Fitting an antibody to ribosomal protein bL17

A binder for this site on bL17, a large ribosomal subunit protein from Staphylococcus aureus, faces a mixed chemical problem. Greasy side chains on the helices and strands lie among acidic and basic ones, so an antibody has to cover nonpolar surface while accommodating the charges beside it.

The target sequence is: MGYRKLGRTSDQRKAMLRDLATSLIISERIETTEARAKEVRSVVEKLITLGKKGDLASRRNAAKTLRNVEILNEDETTQTALQKLFGEIAERYTERQGGYTRILKQGPRRGDGAESVIIELV

The starting antibody Fv is: VH: EVQLVQSGAEVKKPGSSVKVSCKASGGSFSNNAFSWVRQAPGQGLEWMGAIAQLLRMTNYAQKFQGRVTITADESTSTAYMELSSLRSEDTAVYYCARALGLFSFFAYWGQGTLVTVSS VL: NFMLTQPHSVSESPGKTVTISCTRSSGNIGNSYVQWYQQRPGSAPTTVIYENSNRPSGVPDRFSGSIDSSSNSASLTISGLKTEDEADYYCQSRVVPLISTVFGGGTKLTVL

Co-folded model of the target and the binder:
Amino acid sequence: MGYRKLGRTSDQRKAMLRDLATSLIISERIETTEARAKEVRSVVEKLITLGKKGDLASRRNAAKTLRNVEILNEDETTQTALQKLFGEIAERYTERQGGYTRILKQGPRRGDGAESVIIELV
Amino acid sequence: EVQLVQSGAEVKKPGSSVKVSCKASGGSFSNNAFSWVRQAPGQGLEWMGAIAQLLRMTNYAQKFQGRVTITADESTSTAYMELSSLRSEDTAVYYCARALGLFSFFAYWGQGTLVTVSS
Amino acid sequence: NFMLTQPHSVSESPGKTVTISCTRSSGNIGNSYVQWYQQRPGSAPTTVIYENSNRPSGVPDRFSGSIDSSSNSASLTISGLKTEDEADYYCQSRVVPLISTVFGGGTKLTVL
Repeated sequence: MGYRKLGRTSDQRKAMLRDLATSLIISERIETTEARAKEVRSVVEKLITLGKKGDLASRRNAAKTLRNVEILNEDETTQTALQKLFGEIAERYTERQGGYTRILKQGPRRGDGAESVIIELV
Repeated sequence: EVQLVQSGAEVKKPGSSVKVSCKASGGSFSNNAFSWVRQAPGQGLEWMGAIAQLLRMTNYAQKFQGRVTITADESTSTAYMELSSLRSEDTAVYYCARALGLFSFFAYWGQGTLVTVSS
Repeated sequence: NFMLTQPHSVSESPGKTVTISCTRSSGNIGNSYVQWYQQRPGSAPTTVIYENSNRPSGVPDRFSGSIDSSSNSASLTISGLKTEDEADYYCQSRVVPLISTVFGGGTKLTVL
């Protein structure tokens, strides 16, 4: 006997982490559960490390995680999430070694008890 | 099997509001993005806005900003679209569309809900 | 911030090949994935191409999608046309901000 569990398959979890990581790069601040935030922190910090290396191999590796999406900048120019990672984000963290994100507690989500947090780029 | 079932057709007076529901079955409701797309008679598809469950984020097309509210209820796996201050130009079929990820294509579409705004 | 422009209508005979264009007004067509949707009269749209060139399960391989950077356009090509292919076709891509979308104006395909 087994009833279908509400967990995620490994493919669904990988897809979710790609979406969250891409969203964090784009918006630099997202709301999620604490468990998801800890996983996406690991992913995004690896991405920023790749951005800092800056070579073609690093760019190819980052593209396996980041979605192919376009961002409108404040000056109305556009760039992809990958371009943002390898440009302004990589430059921002030239002198920092790790610790590119922080997690701020917000309290439980309504009705399910899962802890809601903000994860953001520092 | 994944399905999206929308609420039934509605006839509304100008100035009123309509709330259309879209019940999703199958798949992971929380990992999906739900868009609302309308189509006036003889016209093309017009994106109205979307909700991303995973991020608790909504975005609206500028044309509808201030008049549309998109919500979702995870406990019932239902997305909603409410359009206020209805005008005759809002007569259209309203579709919900389900993307299996935040940046995915619309993998599934509801059957459509005809909203008629009669003056 | 961009528009997707499609021809209003195209027509072609059964058995032949038709190509429907989708031209992006600004920026690079390759910066975002392009999807194609088929809508038969009275029905909801269905996906025939996603992420530029992929077919969902159940879509015949006579449907293909491509990107052309030099013309800044995407194309839907339908070979071996059948009368059942008569429908409206929409291209779709993303805009900023996150989760936002742009549809092309649609192309009515008539199979004569």

All structures and outcomes here are computational estimates, and none has been measured. Numbering runs sequentially along each chain rather than following an antibody scheme, and antibody residues are marked heavy or light.

At the start, heavy CDR-H2 and CDR-H3 cover the target's helical surface around Met16, Asp19 and Ser23, while the light chain meets the stretch from Asn68 to Leu72. Each mutant is made from and compared with the template, the best design so far.

What happens when heavy Arg56 to Gly is paired with heavy Leu100 to Glu? Arg56, in CDR-H2, rests against target Glu31 and near target Arg109, while Leu100, in CDR-H3, has no steady contact. The mutant ranks higher and becomes the template. Neither new residue holds a contact, but light Ser32 takes over from light Asn31 in hydrogen bonding to target Glu70. Relief of repulsion with Arg109 may help, though the two edits cannot be credited separately.

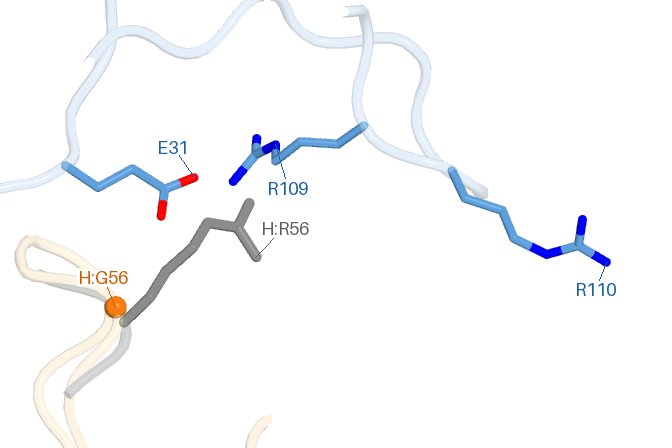
Heavy Arg56 to Gly is shown with the old side chain in gray, the new residue in orange, and target Glu31, Arg109 and Arg110 in blue. These views use one predicted model apiece and draw its polar contacts as dashes; the text follows the consensus of the predictions, so the two can differ.

Does heavy Ser28 to Thr matter, at a CDR-H1 position with no lasting target contact? The ranking is essentially unchanged, and the template stays. The threonine only grazes target Gln12, so its extra methyl probably buries little. A new salt bridge between heavy Asp73 and target Arg110 brings no net gain.

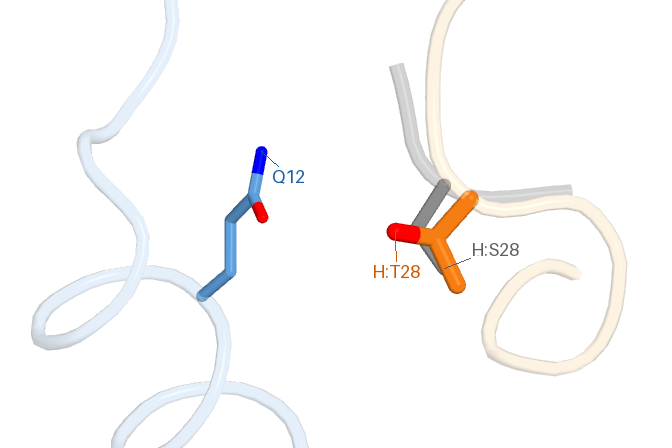
Heavy Ser28 to Thr is shown beside target Gln12.

How does heavy Ser104 to Trp fare, replacing a CDR-H3 serine that has no steady partner? It ranks far lower and is dropped. The complex can no longer be modelled with confidence, so there are no reliable contacts to read. The rigid indole may be hard for this loop to accommodate.

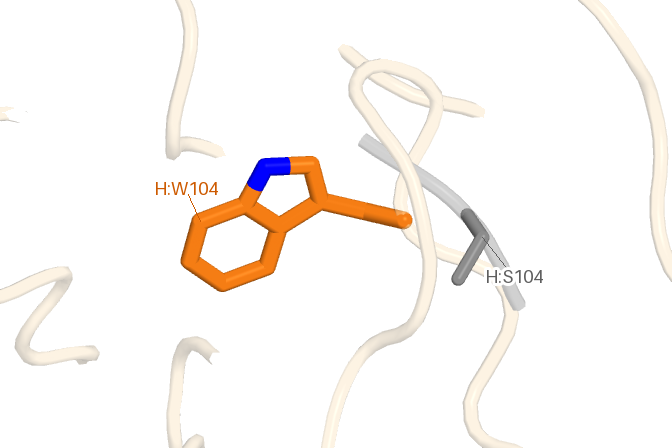
Heavy Ser104 to Trp is shown with the old binder laid onto the new pose and no target residue near enough to draw.

What about heavy Ser104 to Thr, which adds just a methyl to the same unengaged serine? This edit is computed to be probably unfavorable, and serine stays. Threonine also finds no steady partner. Neighboring residues pick up target Tyr3, while heavy Asn31 leaves target Met16. Branching next to the backbone may alter the loop's shape.

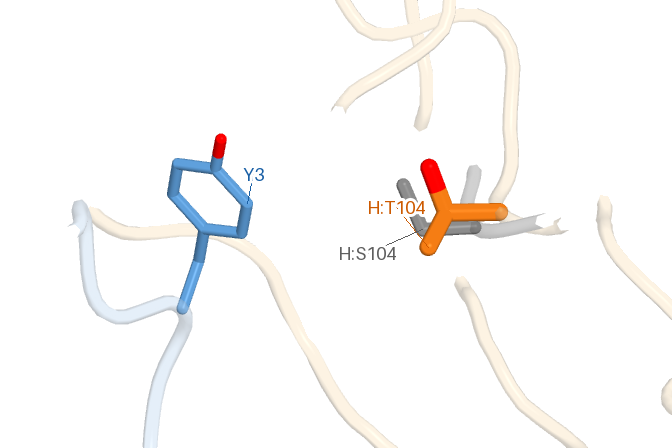
Heavy Ser104 to Thr is shown with target Tyr3.

What comes of light Asn31 to Arg together with light Tyr50 to Met? Asn31, in CDR-L1, lies against target Glu70 and Thr80, and the framework tyrosine has no stable contact. The mutant ranks about level with the template, and neither edit is kept. The arginine reaches further, touching target Gln79 and hydrogen bonding to Thr78, while the methionine stays unengaged and light Leu98 loses target Ser23. Gains and losses may simply cancel.

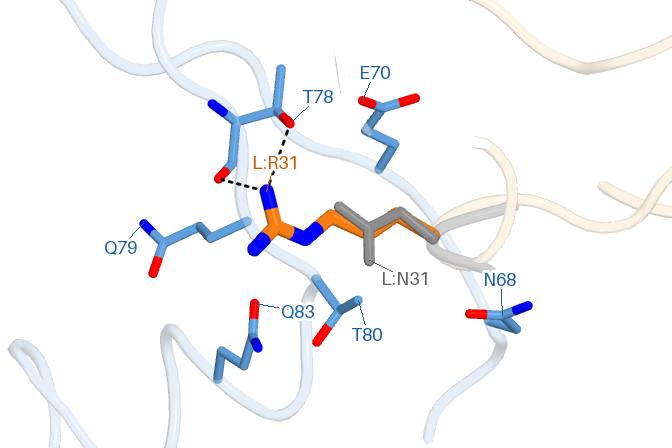
Light Asn31 to Arg is shown among target residues including Glu70, Thr78, Gln79 and Thr80.

Does heavy Glu100 to Asp change anything, given that the glutamate holds no steady contact? The modelled interface is about as good as before, so glutamate stays. Aspartate likewise has no regular partner. Both carry a carboxylate, which suggests that the exact length of the acid matters little.

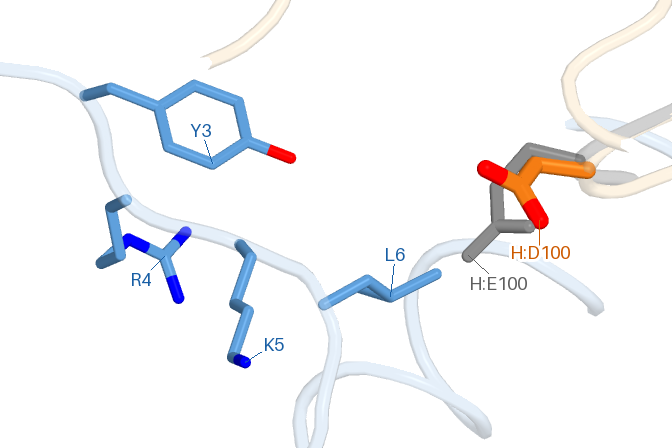
Heavy Glu100 to Asp is shown with target Tyr3, Arg4, Lys5 and Leu6.

What does light Arg94 to Leu do in CDR-L3, where the arginine only brushes target Glu70? The modelled interface deteriorates, and the edit is set aside. Leucine makes no steady contact and the pose shifts. CDR-H2 gains backbone hydrogen bonds, but heavy Leu102 loses its bond to target Asp19, and light Arg24 its salt bridge to Glu70. The arginine may help orient the antibody through its charge or by supporting its loop.

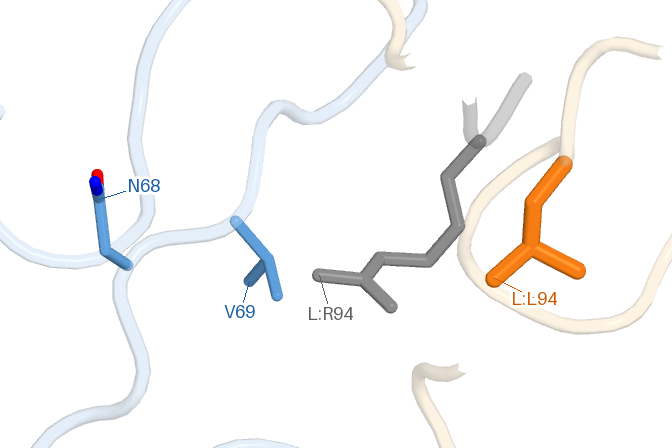
Light Arg94 to Leu is shown with target Asn68 and Val69.

How does heavy Glu100 to Thr compare, exchanging that partnerless acid for a small neutral residue? It ranks far lower, and glutamate stays. Threonine settles against target Tyr3, but heavy Asn31 and Leu54 lose target Met16, which heavy Phe29 now touches. Since aspartate is tolerated, the likely cost is the missing negative charge near the target's basic N-terminus, although threonine's branching could also contribute.

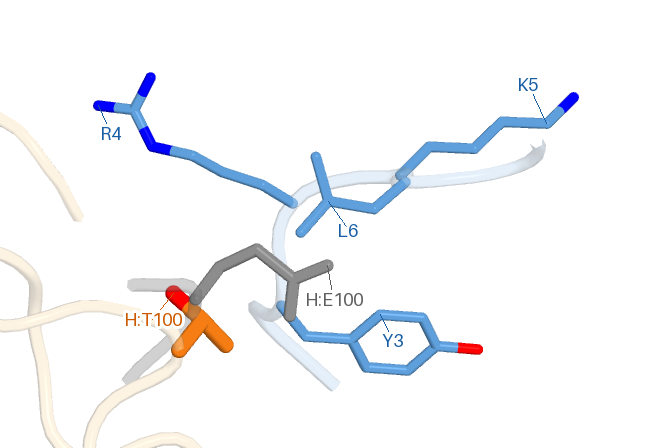
Heavy Glu100 to Thr is shown with target Tyr3, Arg4, Lys5 and Leu6.

And heavy Ser104 to Phe, at the serine that lacks a target contact? The edit is computed to be strongly unfavorable and is not kept. The ring lies against target Arg4 and Arg67, but heavy Leu54 loses target Leu20 and light Leu98 loses target Ile26. Making room for an aromatic ring seems to disturb nonpolar packing elsewhere.

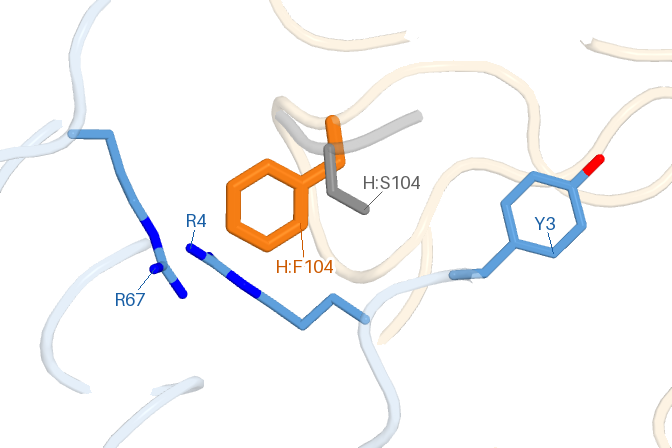
Heavy Ser104 to Phe is shown with target Tyr3, Arg4 and Arg67.

Where does heavy Ser104 to Arg land, putting a long, positive side chain in place of that same serine? It ranks higher and becomes the template. The contacts do not explain this, since the only new feature is closeness to target Arg67, a like charge. Perhaps a flexible, unbranched chain can turn its polar tip toward water, fitting where rings or a branched residue struggle.

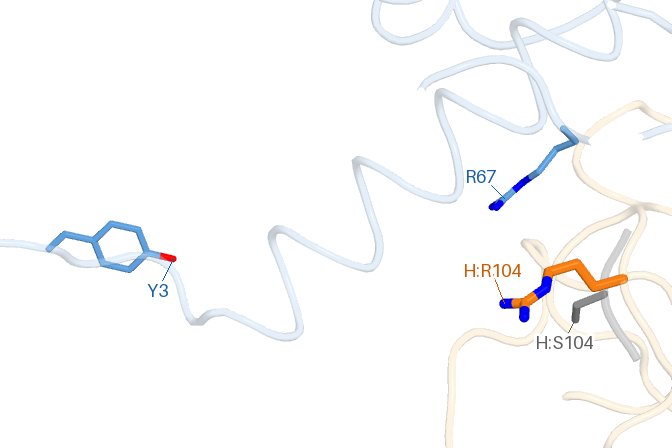
Heavy Ser104 to Arg is shown with target Tyr3 and Arg67.

What follows from heavy Leu55 to Ile combined with heavy Gly56 to Asp? In the template's CDR-H2, the leucine leans on target Ser23 and the glycine has no steady contact. The pair ranks lower and is discarded. Isoleucine keeps Ser23 and adds target Ile30, while aspartate sits near target Glu31. Repulsion between the acids is a plausible cause, but the isoleucine could share the cost.

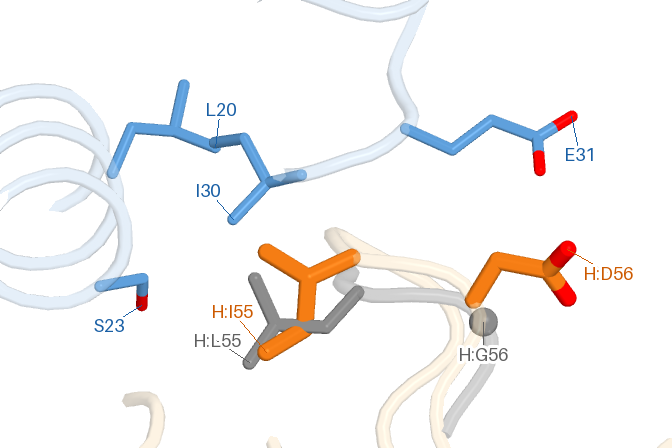
Heavy Leu55 to Ile and Gly56 to Asp are shown with target Leu20, Ser23, Ile30 and Glu31.

What if the only edit is heavy Leu55 to Lys, again replacing the leucine on target Ser23? The modelled interface deteriorates sharply, and leucine stays. Lysine runs along target Ser23 and Ile30 and hydrogen bonds to Ser27, while heavy Leu54 loses target Met16. The bond probably cannot repay the cost of drawing a charge out of water onto a partly greasy patch.

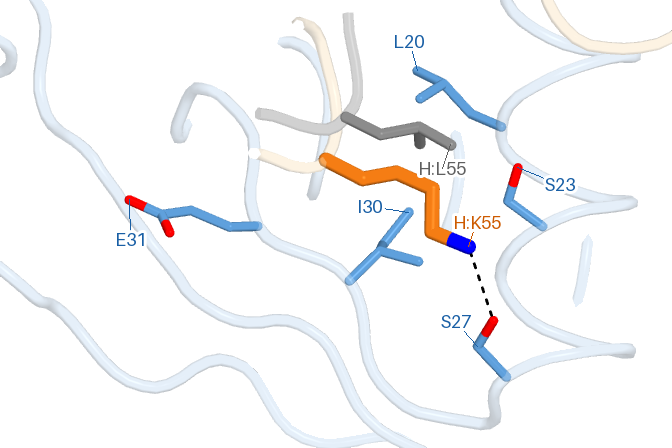
Heavy Leu55 to Lys is shown with target Leu20, Ser23, Ser27, Ile30 and Glu31.

Does heavy Ala99 to Gly make a difference, at a CDR-H3 position without a steady target contact? It is computed to be roughly neutral, and alanine stays. Glycine makes no contact either, though heavy Glu100 and Phe105 engage target Tyr3. Any benefit may be offset by a floppier loop.

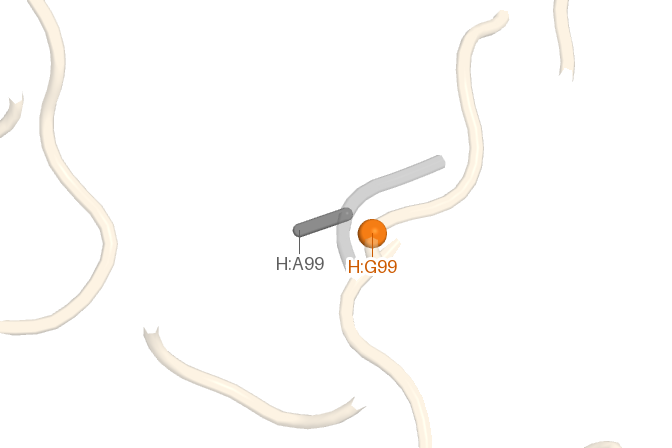
Heavy Ala99 to Gly is shown with no target residue close enough to draw.

How does heavy Gly56 to Asn fare, adding an amide where glycine has no regular partner? The mutant ranks slightly higher and becomes the template. Asparagine rests against target Glu31 and hydrogen bonds to it. A neutral donor plausibly suits this spot, where aspartate meets a like charge in Glu31 and arginine meets one in target Arg109.

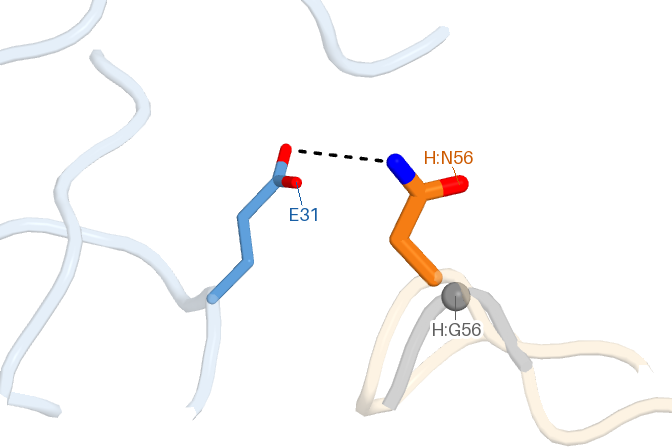
Heavy Gly56 to Asn is shown with target Glu31.

What is the effect of heavy Gly101 to Lys with heavy Phe103 to Asp, both in CDR-H3? The glycine just skims target Asp19, while the phenylalanine nestles among target Asp19, Thr22, Ser23, Arg67 and Val69. The mutant ranks far lower and is dropped. No dependable pose emerges. Trading a well-packed ring for an acid near Asp19 is likely costly, but lysine could also strain or crowd the loop, and the effects cannot be separated.

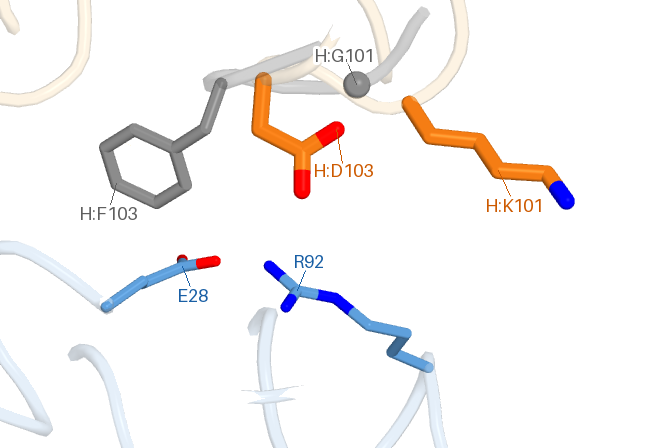
Heavy Gly101 to Lys and Phe103 to Asp are shown with target Glu28 and Arg92, with the old binder laid onto the new pose.

The best design overall carries heavy Arg56 to Asn, Leu100 to Glu and Ser104 to Arg. It ranks far higher than the start, and its interface is predicted with confidence.

Its sequence is: VH: EVQLVQSGAEVKKPGSSVKVSCKASGGSFSNNAFSWVRQAPGQGLEWMGAIAQLLNMTNYAQKFQGRVTITADESTSTAYMELSSLRSEDTAVYYCARAEGLFRFFAYWGQGTLVTVSS VL: NFMLTQPHSVSESPGKTVTISCTRSSGNIGNSYVQWYQQRPGSAPTTVIYENSNRPSGVPDRFSGSIDSSSNSASLTISGLKTEDEADYYCQSRVVPLISTVFGGGTKLTVL

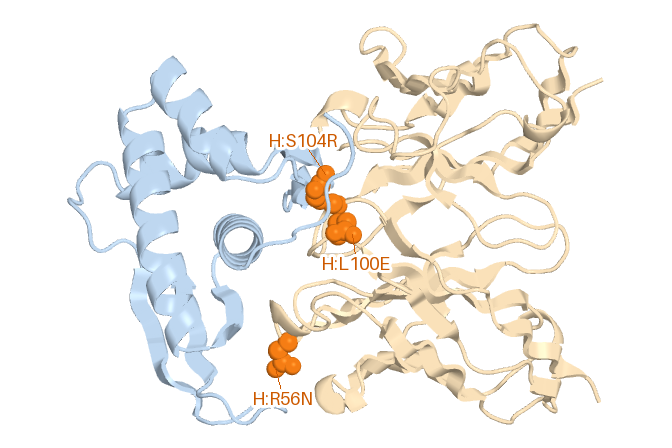
The whole final complex is shown with the target in pale blue, the binder in pale orange and the side chains that differ from the start as orange spheres.

The predictions favor a nonpolar center on the target's helices. Heavy Leu54 covers target Met16, Leu20 and Arg36, heavy Leu55 meets Ser23 and Ile30, and the ring of heavy Phe103 spans from the helix to Arg67 and Val69. The backbone of heavy Leu102 hydrogen bonds to target Asp19. Alongside, light Arg24 and Ser32 hold target Glu70, light Val96 covers Ile71 and Leu72, and light Leu98 touches Ile26. Target Tyr3 is met by heavy Glu100, Phe105 and Tyr108 and light Tyr50.

Around that center, the predictions favor a neutral hydrogen bond donor at heavy 56, an acid of either length at heavy 100, and arginine at heavy 104 and light 94, even though those arginines make little direct contact. They disfavor lysine at heavy 55, threonine at heavy 100, leucine at light 94, and aromatic rings or probably threonine at heavy 104. Paired edits also argue, less directly, against placing acids near target Glu31 or Asp19. On this surface, preserving the existing packing and pose appears to count for more than adding contacts.